# Designing a minibinder against a Leptolyngbya response regulator

The target is a response regulator from Leptolyngbya sp. FACHB-16, possibly just one domain of it.

Target sequence: MLQNVLLVAEDNPDDRLLMQHAWSHRPHVQLFLVEDGEEVIDFLAHQGTYTQSDSFPRPDLILLDLRMPRRNGFEVLEALKKHPDWKAIPIVVVTTSNAVEDVYRAYELGANSYISKPQTIQEIFELADSLDQYWFGRACLPRKLHSNLFSSDR

Starting binder: MLSVAEYEGLNFDEIGREAIKTYREARNNPEIRREFRKLLRRLIRVFRKKGEEETVWILEWLLSLL

Predicted structure:
């Protein structure tokens, strides 16, 4: 079975390290961390530092913070969900905003979930466990289905 | 860089956050890296004796990155 590919956009370097730790003991998950919304686009388009497509595979799931420099999370979400090759990738918004209009707007733009950003290290670990159990344990993911369509048992 | 005694006064979240902050400084400074490795080894021994397994896990992980 292919590893599940998780792409996380997080601009805080301490939180990126905590995410790396939270996912480090899950051998079925290959984690990629990017610093902002432009890097999410670059990763998917194999641009900038992500040109080696074999090293930067298509994500099965994207965690996206709405509050990032250069290109805010709503702009990133909209761009991803309008793109014919990327719109099928599930996007979970993880952000500090609890504003009703932000929640509503994120779902209108195609977010698959909206989660309040954890405040403690223990909450980060618990969120990782919850996301892993549902998205990689129970959900049917488009990349996995694509791989099956090209298997030798057609 | 906090002392062992100062770390012992912190809760799990504070220990993890402080250690990560120091790790980021250590990445860019060989003198700090050397001293932080020594501190991490001492902290791991202290917290392992206390049975603080989650704290030991984060500290061992940071040590492995240095």

All structures and binding changes here are computed predictions, not experimental observations.

## Helices 2 and 4 against the target's H21 and D15

The first mutant carries K21R and W57A, and it comes out ahead of the starting binder in the prediction. On binder helix 4, W57 lies against the target's H21 and H25, whereas alanine only grazes H21. On helix 2, K21 has no lasting contact, and arginine just reaches the target's D14. The tryptophan appears dispensable, though neither substitution can take the credit alone. This mutant becomes the parent.

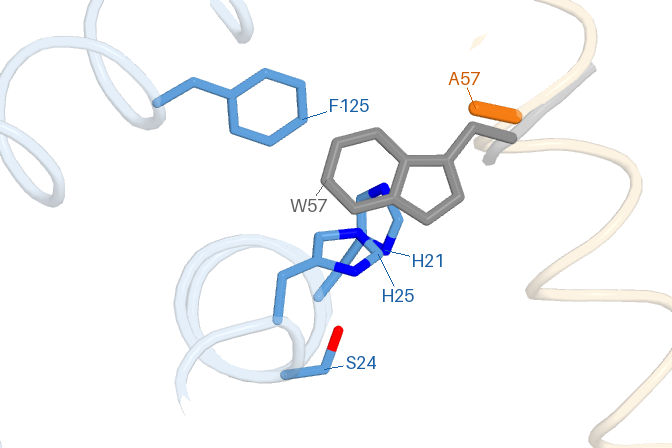
W57A near the target's H21, S24, H25 and F125, with the old side chain gray, the new one orange and target residues blue. Throughout, dashed lines are the polar contacts of just the one model drawn; the discussion ignores those that don't recur across predictions.

R17L, on helix 2, comes out far behind in the prediction. The parent's arginine forms a salt bridge with the target's D15, hydrogen bonds to the backbone of Q119 and rests against I121. With leucine, the binder has no reliable placement. Leucine can make neither polar interaction, which suggests that hydrophobic contact alone is not enough here.

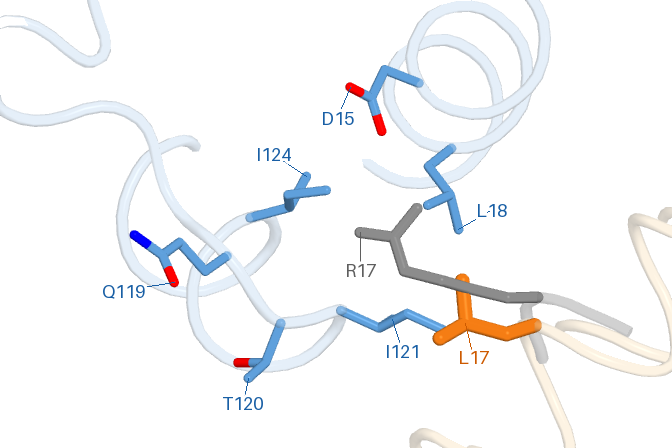
R17L beside the target's D15, Q119 and I121.

Combining I58V and W61F on helix 4 puts the mutant behind in the prediction. In the parent, I58 touches the target's H21 and F125, while W61 spreads over L17, Q20 and H21. Both replacements stay hydrophobic but are smaller, and the modelled complex becomes uncertain. Lost surface coverage at either position is a plausible cause.

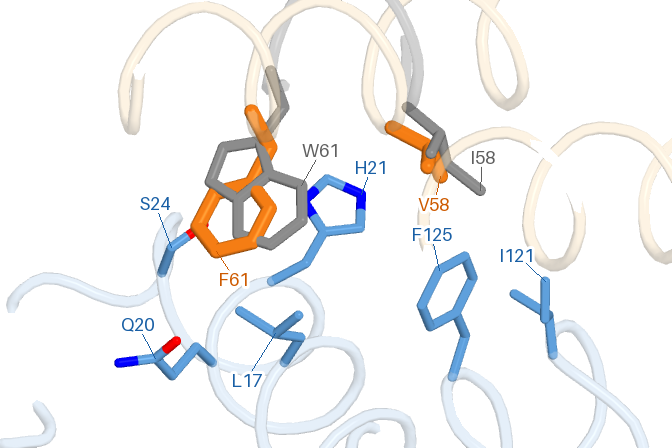
W61F and I58V with the target's L17, Q20, H21 and F125.

With D13E, R21Q and E54K, the prediction has the mutant far behind. Binder D13 sits against the target's T120 and I121 and hydrogen bonds to the I121 backbone. Binder R21 and E54 only brush the target's D14 and Q122, respectively. No dependable pose emerges. Glutamate's extra carbon may spoil the backbone hydrogen bond, but the accompanying charge changes could also matter.

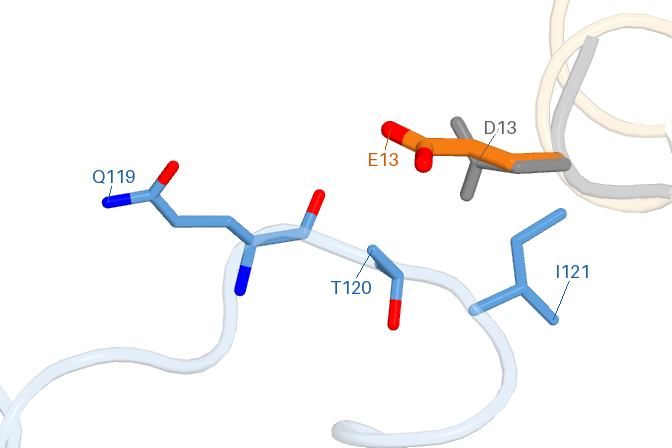
D13E laid onto the parent's pose, near the target's Q119, T120 and I121.

R17H with E54M comes out behind in the prediction. Histidine keeps the contact with the target's I121 but loses arginine's links to D15 and the Q119 backbone, probably because it is shorter and mostly uncharged. Methionine settles against the target's Q122 and F125, where glutamate only skims Q122. That added contact does not seem to make up the loss.

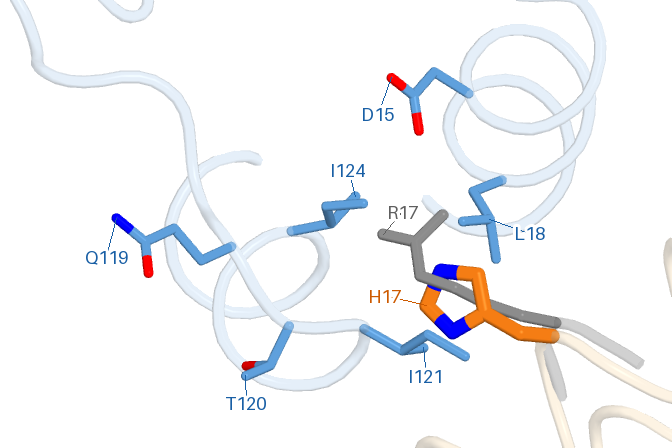
R17H among the target's D15, L18, Q119 and I121.

The mutant with R17Y, T55V and I58L comes out ahead in the prediction. Tyrosine gives up arginine's salt bridge and backbone hydrogen bond, but it hydrogen bonds to the target's D15 and lies against D14, L18 and I121. A ring tipped with a hydroxyl seems well suited to this partly greasy, partly acidic site. Binder position 55 has no stable target contact before or after, and L58 keeps the target's H21 while losing F125. The contacts point toward tyrosine, though its effect is not isolated. All three substitutions enter the parent.

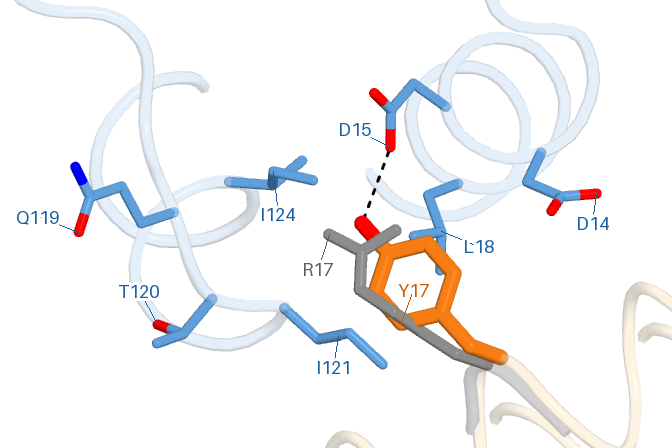
R17Y with the target's D14, D15, L18 and I121.

## Around the target's I121, L17 and D14

G16P and Y23N, both on helix 2, leave the mutant far behind in the prediction. The parent's G16 makes glancing contact with the target's I121, and Y23 rests on the target's L17. The mutant cannot be placed with confidence. Proline tends to disrupt a helix, and asparagine is a poor substitute for an aromatic ring against leucine, so either could be responsible.

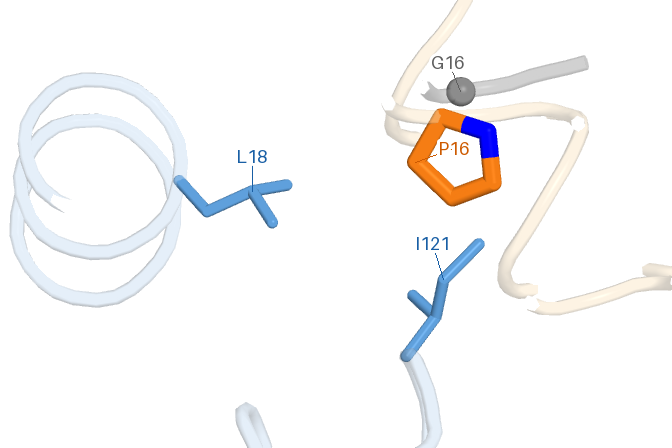
G16P next to the target's L18 and I121.

Next come F12R, E54D and A57W, which together fall far behind in the prediction. On helix 2, F12 nestles against the target's I121 and F125, but arginine only grazes I121 and Q122. D54 loses glutamate's faint contact with the target's Q122, while W57 regains its hold on H21 and H25. Replacing a ring with a charge on a hydrophobic patch is the likeliest cost, and the restored tryptophan does not rescue the mutant.

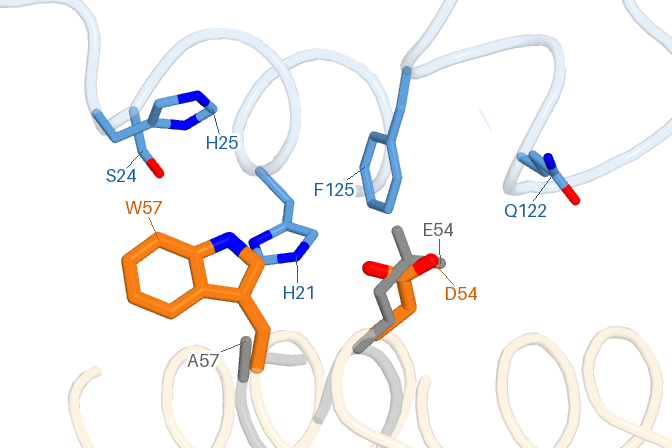
A57W and E54D near the target's H21, H25, Q122 and F125.

The prediction puts the combination of G16N, R24V and E54R far behind. Binder R24, on helix 2, lies along the target's P13 and L17 and forms a salt bridge with D14, which valine cannot do. Asparagine may also crowd the target's I121, and R54 reverses a charge near the target's Q122. With no trustworthy pose, these explanations cannot be separated.

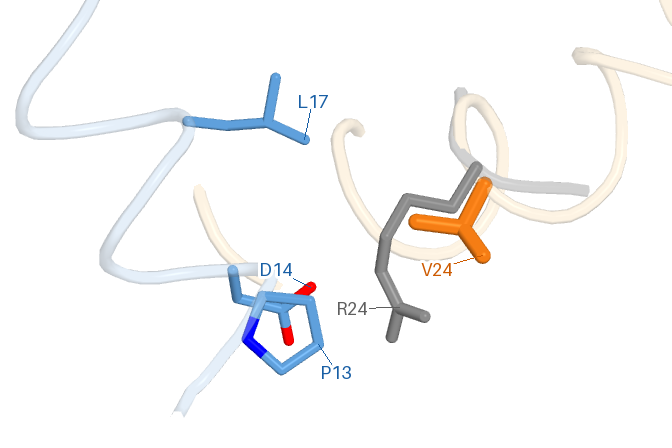
R24V laid onto the parent's pose, beside the target's P13, D14 and L17.

I20V alone, on helix 2, comes out far ahead in the prediction. Valine touches the same target residues as isoleucine: D14, L17 and L18. The added contact is nearby, where binder Y17 now rests against the target's D15 as well as hydrogen bonding to it. Removing one carbon may let the helix seat more snugly, although the contacts hardly explain so large a gain. V20 is carried forward in the new parent.

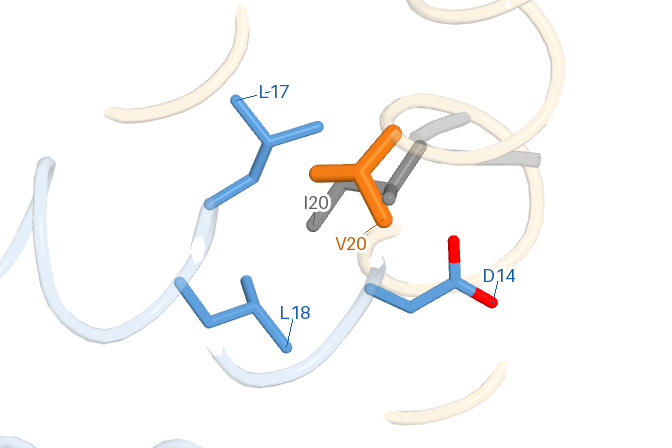
I20V against the target's D14, L17 and L18.

A mutant bearing G16F, Y17K and Y23W lands far behind in the prediction, and its position on the target is unresolved. Lysine could in principle pair with the target's D15, but it lacks the ring that Y17 lays against L18 and I121. Phenylalanine adds considerable bulk beside the target's I121, and tryptophan enlarges the ring on the target's L17. Crowding, the lost ring or both may be at work.

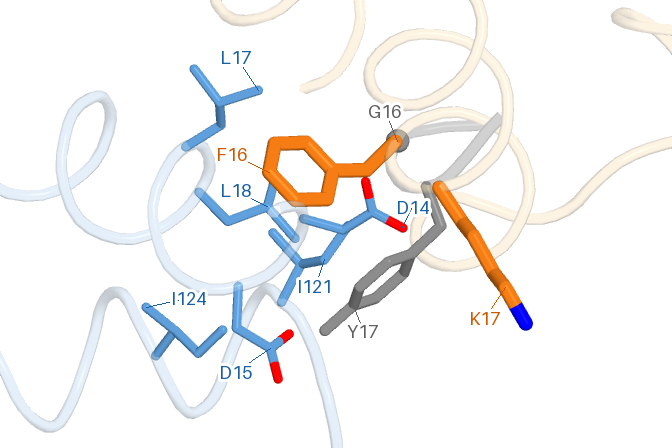
Y17K and G16F laid onto the parent's pose, with the target's D15, L18 and I121.

## The target's Q122 and F125

K38R with E54Q comes out about level with the parent in the prediction. Binder position 38, on helix 3, has no persistent target contact with either side chain. E54 lightly touches the target's Q122 and F125, whereas glutamine hydrogen bonds to Q122. Binder R21 also gains a salt bridge with the target's D14. These additions bring no clear benefit, and the parent stays.

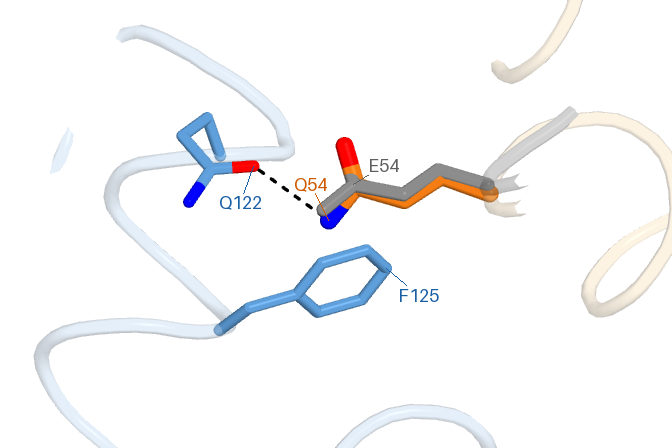
E54Q, from the mutant that also carries K38R, near the target's Q122 and F125.

On its own, E54Q is likewise roughly even in the prediction. The hydrogen bond to the target's Q122 again replaces glutamate's light contacts. An exposed hydrogen bond often just replaces one to water, which may be why it adds so little. The parent keeps E54.

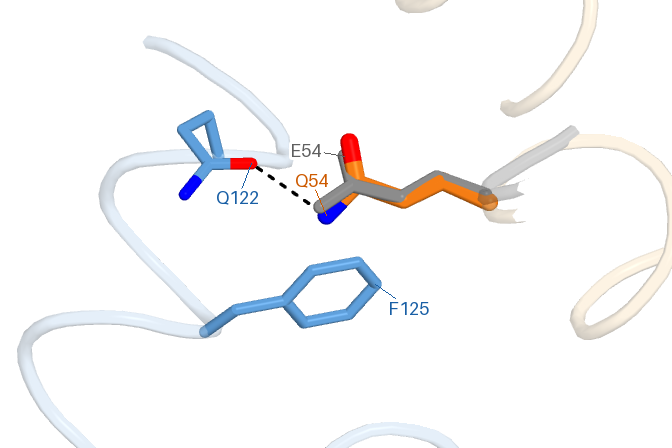
E54Q alone, with the target's Q122 and F125.

## The target's helix from P13 to S24

Y17H and R24I together come out far behind in the prediction. Histidine still meets the target's L18 and I121, but loses tyrosine's contacts with D14 and D15, including the hydrogen bond. Isoleucine touches the target's P13, D14 and L17 without arginine's salt bridge. Much of the hydrophobic contact survives, so the missing polar links to the aspartates probably account for the drop.

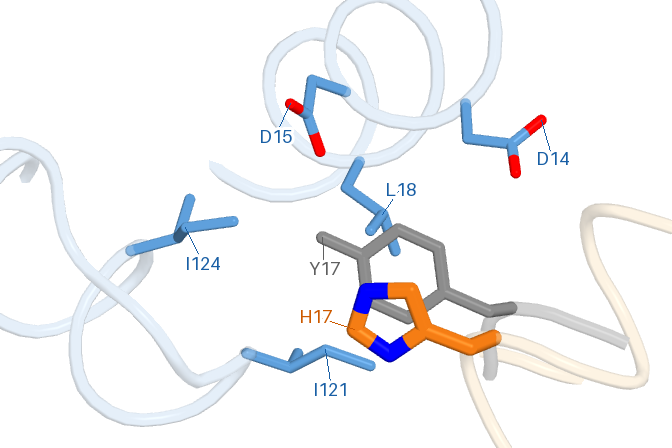
Y17H near the target's D14, D15, L18 and I121.

For R21L, R24S and E54K, the prediction again places the mutant far behind. The parent's R24 pairs with the target's D14 and covers P13 and L17, while R21 sits at the edge of D14 and E54 skims Q122 and F125. The mutant has no convincing pose. Removing both arginines from beside the target's D14 is a reasonable suspect, though K54 may contribute.

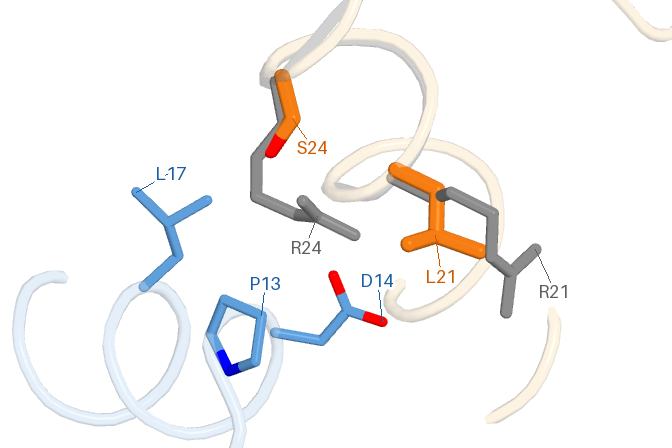
R24S and R21L laid onto the parent's pose, by the target's P13, D14 and L17.

Y17N, E54Q and W61S come out far behind in the prediction, with no settled binding mode. Asparagine is probably too short to span the target's D15, L18 and I121 as tyrosine does. Serine cannot replace the tryptophan face over the target's L17, Q20, H21 and S24. Since E54Q alone makes little difference, losing one or both rings is the likely cause.

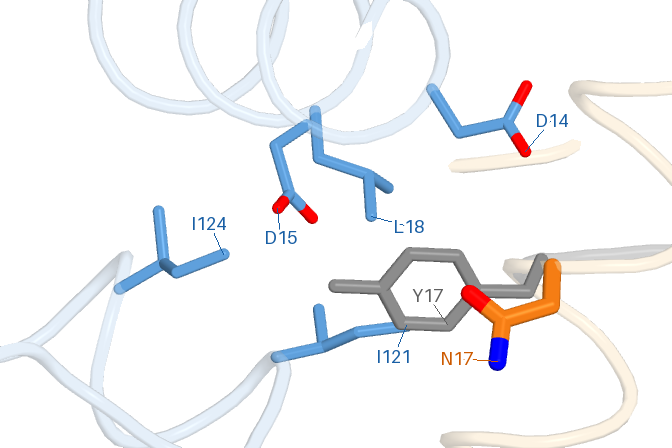
Y17N laid onto the parent's pose, among the target's D14, D15, L18 and I121.

The mutant carrying D13I, Y23F and W61H ends up far behind in the prediction. Isoleucine cannot make aspartate's side-chain hydrogen bond to the backbone of the target's I121. Phenylalanine keeps a ring for the target's L17 but drops the hydroxyl, and histidine offers less surface than tryptophan along the target's L17 to S24. The pose is too uncertain to show which matters most.

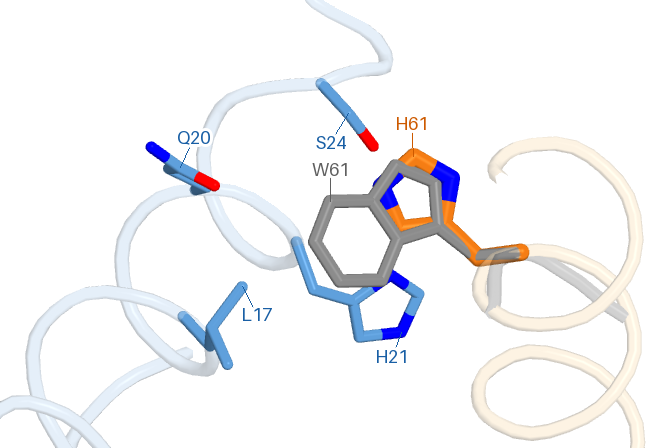
W61H laid onto the parent's pose, over the target's L17, Q20, H21 and S24.

## The interface as a whole

The best design is the parent established by I20V. It carries R17Y, I20V, K21R, T55V, W57A and I58L, has a confidently modelled interface, and comes out far ahead of the starting binder in the prediction.

Final binder: MLSVAEYEGLNFDEIGYEAVRTYREARNNPEIRREFRKLLRRLIRVFRKKGEEEVVALLEWLLSLL

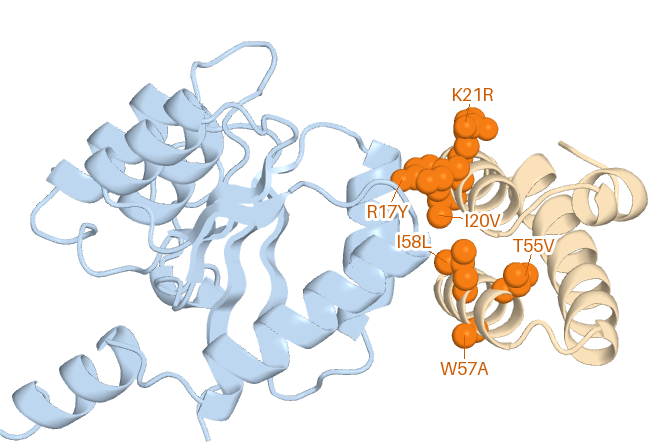
The final complex, with the target pale blue, the binder pale orange and the side chains that differ from the start shown as orange spheres.

The predictions favor a binder that covers the target's hydrophobic L17, L18, I121 and F125 while supplying polar partners for D14 and D15. On binder helix 2, that means an aromatic F12 against the target's I121 and F125, a short hydrogen bond acceptor such as D13 for the I121 backbone, and Y17 to combine ring contact with a hydrogen bond to D15. Further along, a compact V20 fits against the target's L17 and L18, Y23 covers L17, and the long, positive R24 pairs with D14. On helix 4, a hydrophobic L58 meets the target's L18 and H21, and the broad W61 covers L17, Q20, H21 and S24. Binder position 54 accepts glutamate or glutamine, and position 57 needs no large ring.

The predictions argue against leucine at binder position 17 and against isoleucine in place of valine at 20. They also discourage a charge at 12, replacing D13 or G16, shortening Y17, removing the charge at 24 and shrinking W61, although those warnings rest on mutants with several substitutions and are less certain.